Mutational analysis of a minibinder against Anopheles AGAP005697-PA

The target was the Anopheles protein AGAP005697-PA, possibly represented here by a single domain. Its site comprised several β-strands and their adjoining loops, including a strand edge available for backbone hydrogen bonding.

Target sequence: MHPTYRLSAFCLTVILCSLAARGTVGSLQTNTNPAVKEFGVADAKLVLCFDKTVYALSRSPTSLAHITDKNINYVKVETLKPGYYGGVNAEITGGAIKKPNIVITLTEGGRRNIFKSNVRVQMYCEA

Starting 63-residue minibinder: MEKVKVEIIATNKNGKKRTMEGYAEREGPNTFDIILPNEELPDPGYQFSFQIPADDYTFDISQ

Structure prediction before any mutation:
């Protein structure tokens, strides 16, 4: 009885480890991005000046612009609950870090034009 | 939160323009937050012109 259970648990563990090692095949084909992408350098002196979420089932791509009068020194893009497909693509497509205007473009990494997860974008400005 | 209509003109480095309409959330006299669902990605280095007709505002962004 015990040896059979332990062999079954060992086989299941080996299978799960093998699947984990190869379990990224679909993700490698559809999305390999990390859940968090950052631009610039976080600094405790910065002030949160933009905090918006692009919701799952929204159309991909989606761009977010922040137009202000203070330089934007840090941007954090976080895919919330990134499941099988991982994080979204994020790219600066207008403005720049340390400028008062920026455009961030988010793209679902899969072959669909709809976001699979909520994506939170936070930007931090000079005080 | 005040929402204002915005017209966006995106110009790539080859001079091709795309026009989009959307809404901005006004967070202050000179602060606007815009979410643009679009199906065509701008290339890196797009020039953007944000026009807010109700306030006669235009903001130009490059890169």

All structures and changes in binding were predicted computationally, and none was measured experimentally. In the starting model, the binder's third strand paired with target S63, A65 and I67, while its fourth and fifth strands covered a neighbouring surface. Each variant was compared with the parent sequence, the best design at that point. All mutations were in the binder.

The first variant combined E25N and F32D. Binder E25 had formed a salt bridge with target K52, and F32 a backbone hydrogen bond with target I67. The result was a large predicted loss, with no reliable model of the complex. Removing the charge pair or placing a carboxylate near nonpolar I67 could have been responsible.

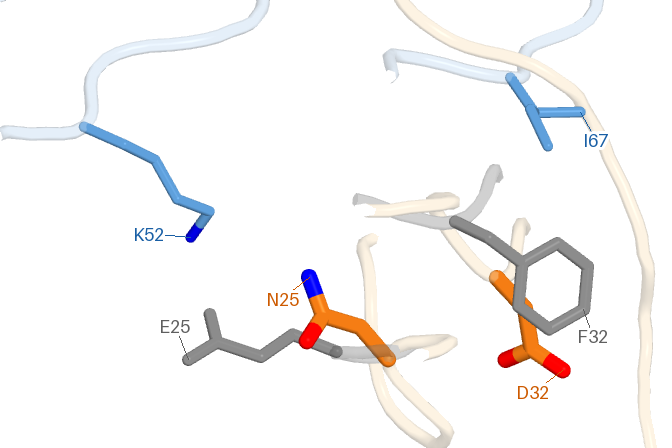
E25N and F32D are overlaid on the parent pose near target K52 and I67, with old side chains gray, new ones orange and target residues blue. Dashes in these pictures mark polar contacts in a single prediction; a bond that most other predictions lack is treated as absent in the text.

I34V shortened a third-strand residue whose backbone paired with target A65. Predicted binding was essentially unchanged, and the parent sequence was kept. Valine preserved the hydrogen bond and rested against A65, suggesting that either β-branched side chain suited the strand.

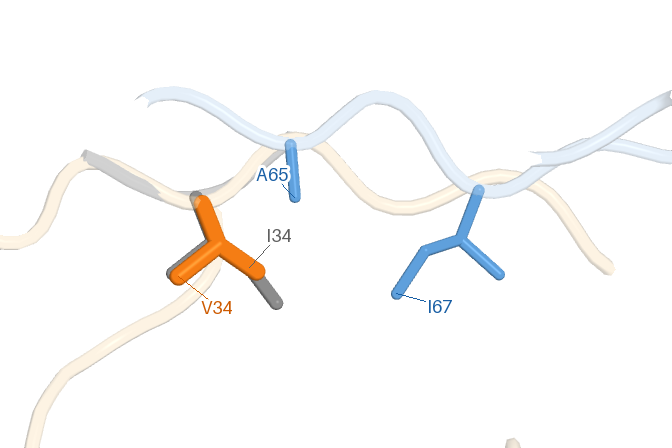
I34V is shown with target A65 and I67.

F32L and F50H altered the backbone partner of target I67 and a fourth-strand ring touching target A65, I67 and V103. A large predicted loss followed, and the binder could not be placed reliably. Polar histidine may have suited that hydrophobic patch poorly, although the mutations were not separated.

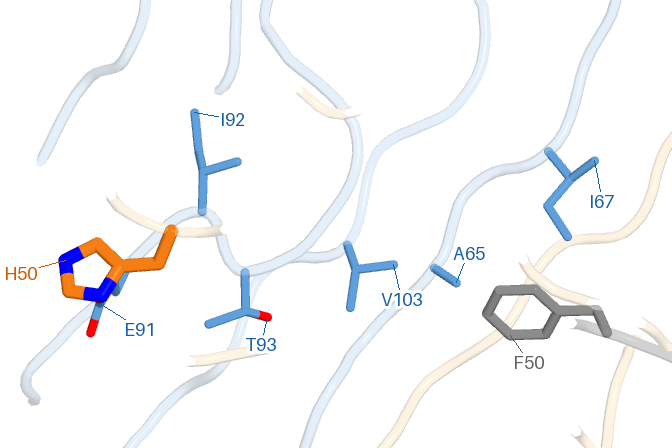
F50H is overlaid on the parent pose near target A65, I67 and V103.

E25K and D33L replaced two acidic partners of target K52; D33 had also touched target F50 and hydrogen-bonded to target H66. The predicted loss was large, leaving no dependable pose. Exchanging two negative charges for a positive one probably disfavored the approach to K52.

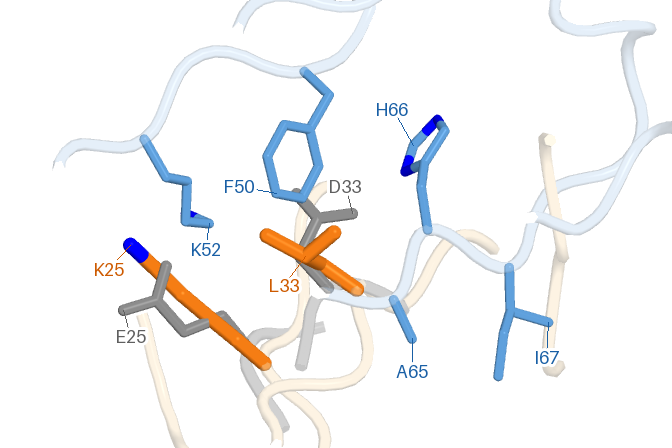
E25K and D33L are overlaid on the parent pose near target F50, K52 and H66.

L36F and N38G changed residues that lay against target S63 and P61, respectively, and bonded to their backbones. This variant gave a large predicted gain and became the parent sequence. Both backbone bonds persisted, and F36 also reached target V103, although binder D33 lost its salt bridge and binder L41 left target P61. The ring may have filled hydrophobic space while glycine eased the adjoining turn, but neither could be credited alone.

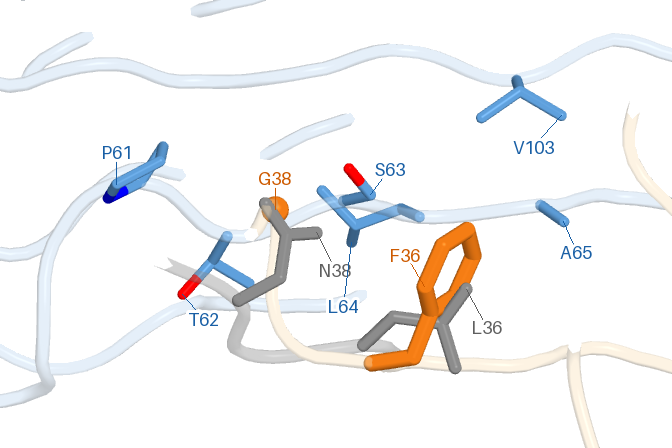
L36F and N38G are shown with target P61, S63 and V103.

N30H modified a loop residue that only grazed target I67, T68 and D69. It made no appreciable difference to predicted binding and was not adopted. Histidine likewise just brushed I67 and T68, consistent with a peripheral position.

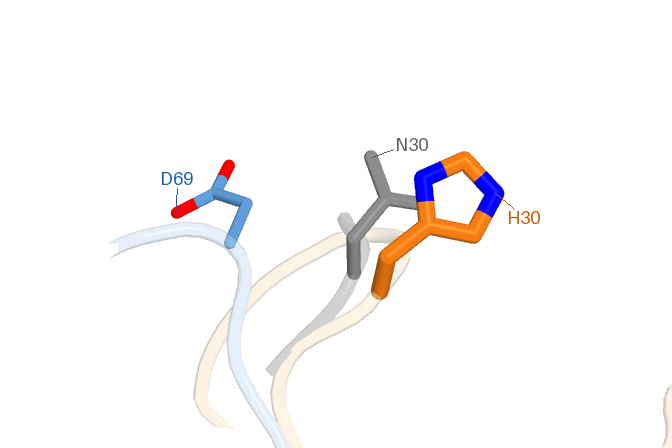
N30H is shown with target D69.

P37D was paired with F50M. Binder P37 had made marginal contact with target P61 and S63, while binder F50 sat against target A65 and I67. The pair produced a predicted loss. D37 and binder E39 engaged target R59, but M50 exchanged I67 for target V103, which binder F36 no longer touched. Poorer hydrophobic packing may have outweighed the added electrostatic attraction.

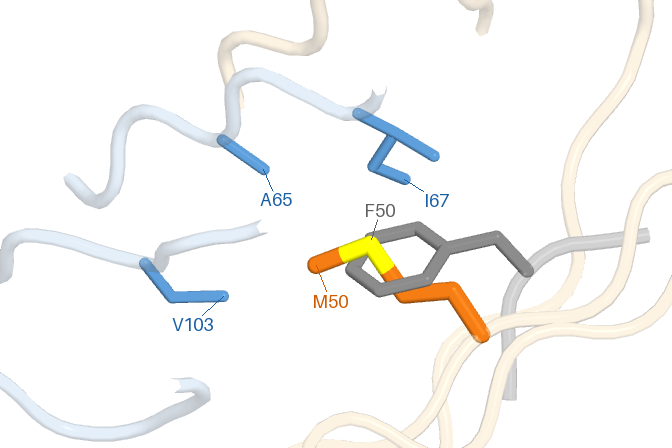
F50M is shown with target A65, I67 and V103.

F32W and F36Y enlarged two third-strand aromatics, the first paired with target I67 and the second touching target S63 and V103. There was a large predicted loss. The backbone bonds survived, but Y36 lacked the V103 contact and binder F59 left target N101. A hydroxyl beside a nonpolar surface, the bulky indole, or both may have disturbed the fit.

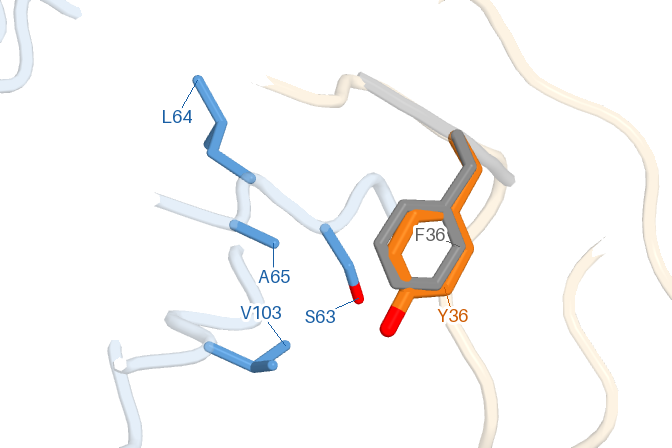
F36Y is shown with target S63, L64, A65 and V103.

F32W, opposite target I67, was next combined with I35K, which replaced an isoleucine resting on target L64. This also brought a large predicted loss, and no credible complex emerged. Lysine plausibly matched the leucine poorly, though tryptophan remained a suspect in both variants.

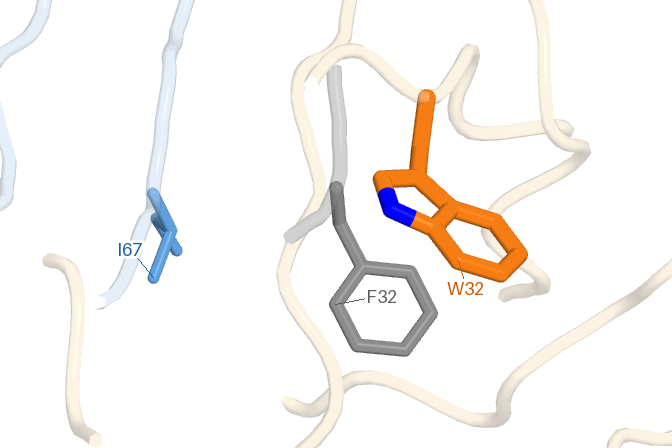
F32W is shown with target I67.

F50M alone removed the binder ring that contacted target A65 and I67. The predicted loss was large. Methionine still touched both residues, while binder F59 lost target N101, suggesting that a flexible chain could not supply the ring's shape. The milder loss with P37D present implied that aspartate had partly compensated, perhaps through target R59.

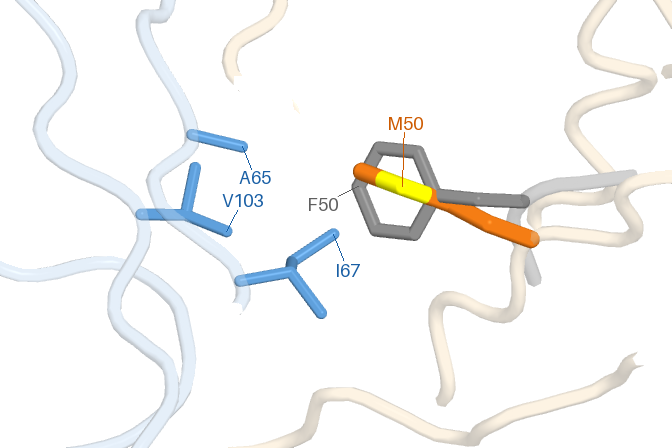
F50M is shown with target A65, I67 and V103.

T31S and F36E changed a threonine that touched and hydrogen-bonded to target T68, and the ring against target S63 and V103. They caused a large predicted loss, with the binder's placement left uncertain. A charge beside V103 seemed a likelier cause than the conservative serine substitution, but this was not isolated.

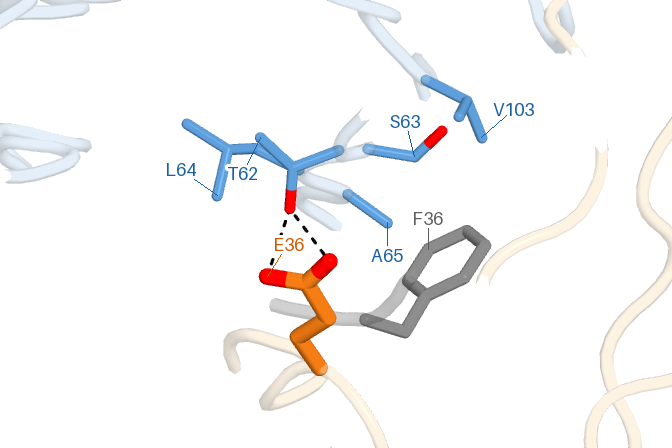
F36E is shown with target S63, A65 and V103.

D33L by itself replaced the aspartate that lay against target F50 and K52 and hydrogen-bonded to target H66. A predicted loss resulted. Leucine kept the packing but not the hydrogen bond, and binder E27 lost its salt bridge to K52. This part of the site appeared to reward polar complementarity beyond simple contact.

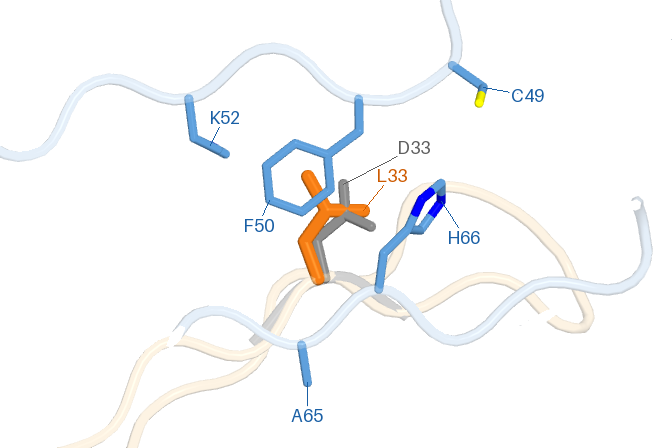
D33L is shown with target F50, K52 and H66.

F59Y and I61L altered fifth-strand residues that both touched target I67 and N101, with I61 also meeting target G94. Together they gave a predicted loss. Y59 added a hydrogen bond to N101, whereas L61 retained only its N101 contact. The new bond apparently did not repay the reduced packing or the cost of desolvating a hydroxyl.

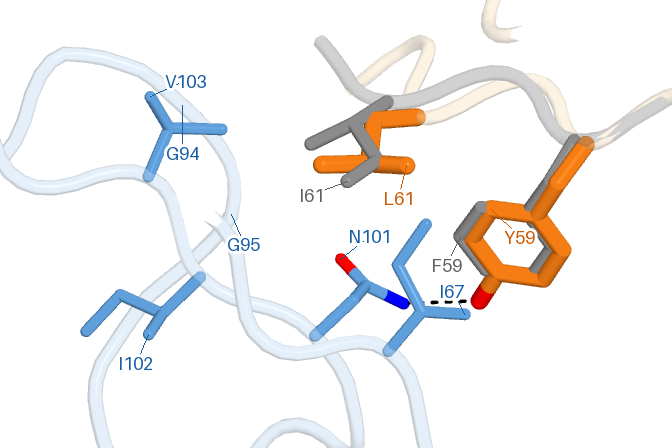
F59Y and I61L are shown with target I67, G94 and N101.

F48D substituted aspartate for a fourth-strand ring covering target T93, G94 and V103. The variant showed a large predicted loss and yielded no reliable pose. A short, charged side chain presumably could not replace the broad nonpolar contact.

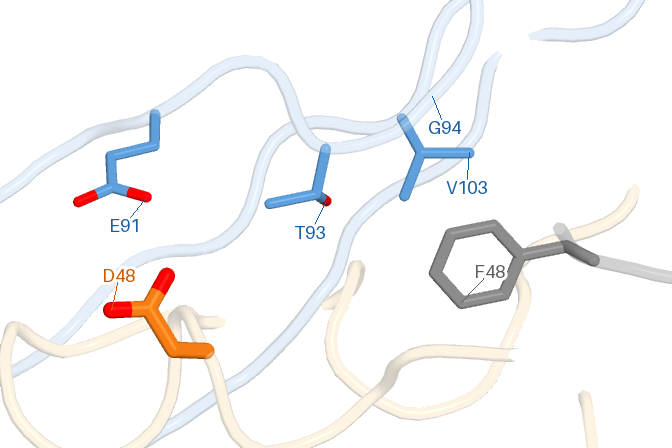
F48D is overlaid on the parent pose near target E91, T93, G94 and V103.

E27R and F50W changed a salt-bridge partner of target K52 and the ring on target A65 and I67. The outcome was a large predicted loss. R27 put positive charge near K52; W50 added target V103, but binder F59 lost target N101 and binder I61 lost I67. Repulsion and crowding were both plausible causes.

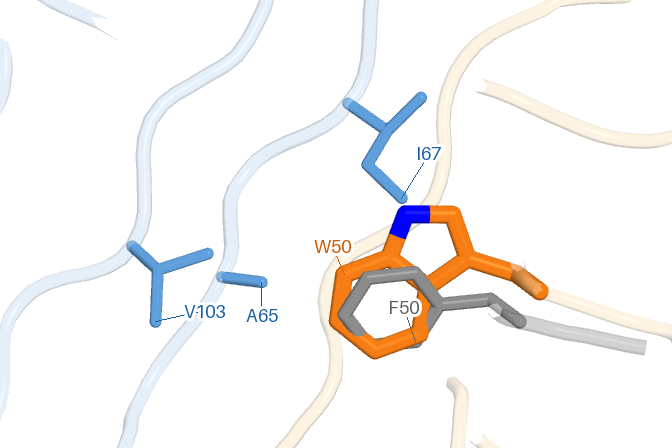
F50W is shown with target A65, I67 and V103.

F32Y added a hydroxyl to the residue whose backbone paired with target I67. It yielded a predicted gain and was carried into the parent sequence. Y32 made the same backbone bond, while binder E40 gained contact with target P61 and binder I61 with target V103. A subtle repositioning was possible, but the tyrosine's own contacts did not explain the gain.

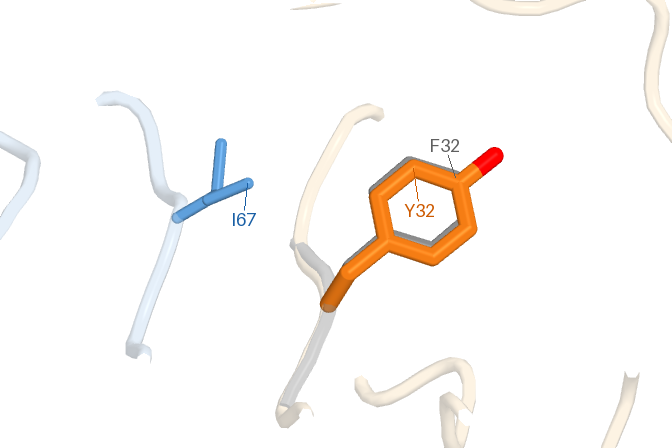
F32Y is shown with target I67.

I61L alone changed the branching of a side chain touching target I67, G94, N101 and V103. The prediction was neutral, so isoleucine stayed. Leucine met target G94, G95 and N101, and binder S62 lost its backbone bond to G95. This tolerance pointed toward F59Y, or the combination, as the source of the earlier loss, although the parent sequences differed.

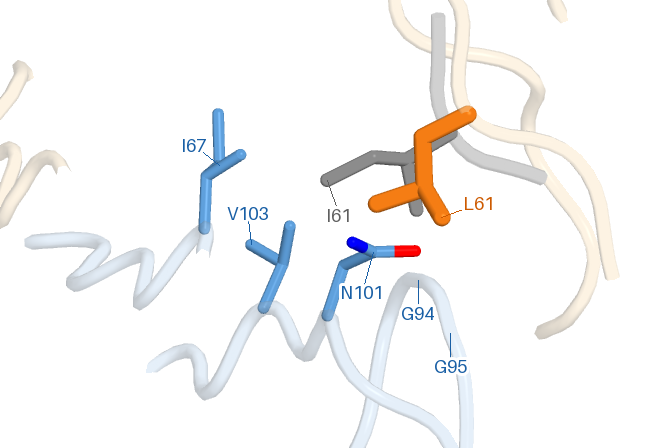
I61L is shown with target I67, G94, G95, N101 and V103.

P42Q replaced a loop proline that had no persistent target contact in the parent sequence. Neither gain nor loss was predicted, and the mutation was not retained. Glutamine also made no lasting contact. Elsewhere, new interactions with target R59 and T93 may have balanced reduced packing on target P61, I67 and V103.

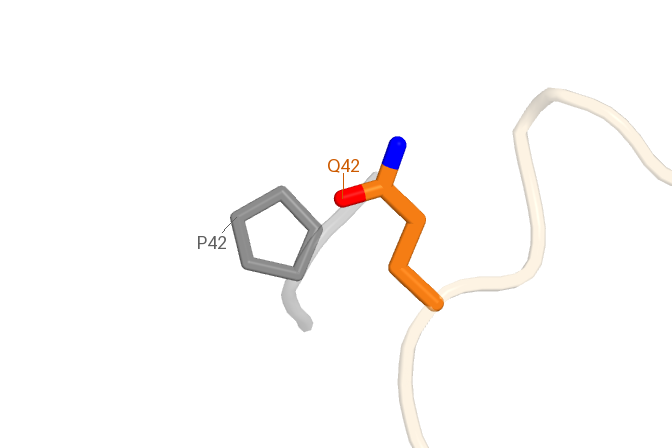
P42Q is shown with the parent binder overlaid on the variant's pose.

The best design carried F32Y, L36F and N38G. It showed a large predicted gain over the starting design, and its interface was modelled with confidence.

Final sequence: MEKVKVEIIATNKNGKKRTMEGYAEREGPNTYDIIFPGEELPDPGYQFSFQIPADDYTFDISQ

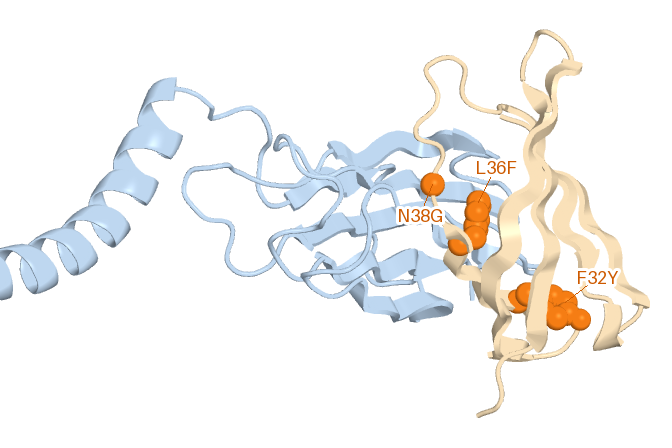
The final complex is shown with the target pale blue, the binder pale orange and side chains differing from the start as orange spheres.

Overall, the predictions favored a binder strand paired with the backbone of target S63, A65 and I67, supported by hydrophobic packing around target A65, I67 and V103. Phenylalanine was preferred at binder positions 48 and 50, tyrosine at 32, and phenylalanine at 36 together with glycine at 38. Binder I35, F59 and I61 extended the nonpolar contact, and conservative aliphatic exchanges were tolerated at 34 and 61. Acidic residues at binder 25, 27 and 33 complemented target K52, while binder D33 and T31 hydrogen-bonded to target H66 and T68, respectively. The predictions argued against aspartate at 48, methionine at 50 and leucine at 33. On the weaker evidence of paired mutations, they also disfavored positive charge near target K52, tryptophan at binder 32 or 50, and more polar side chains at binder 35, 36, 50 or 59.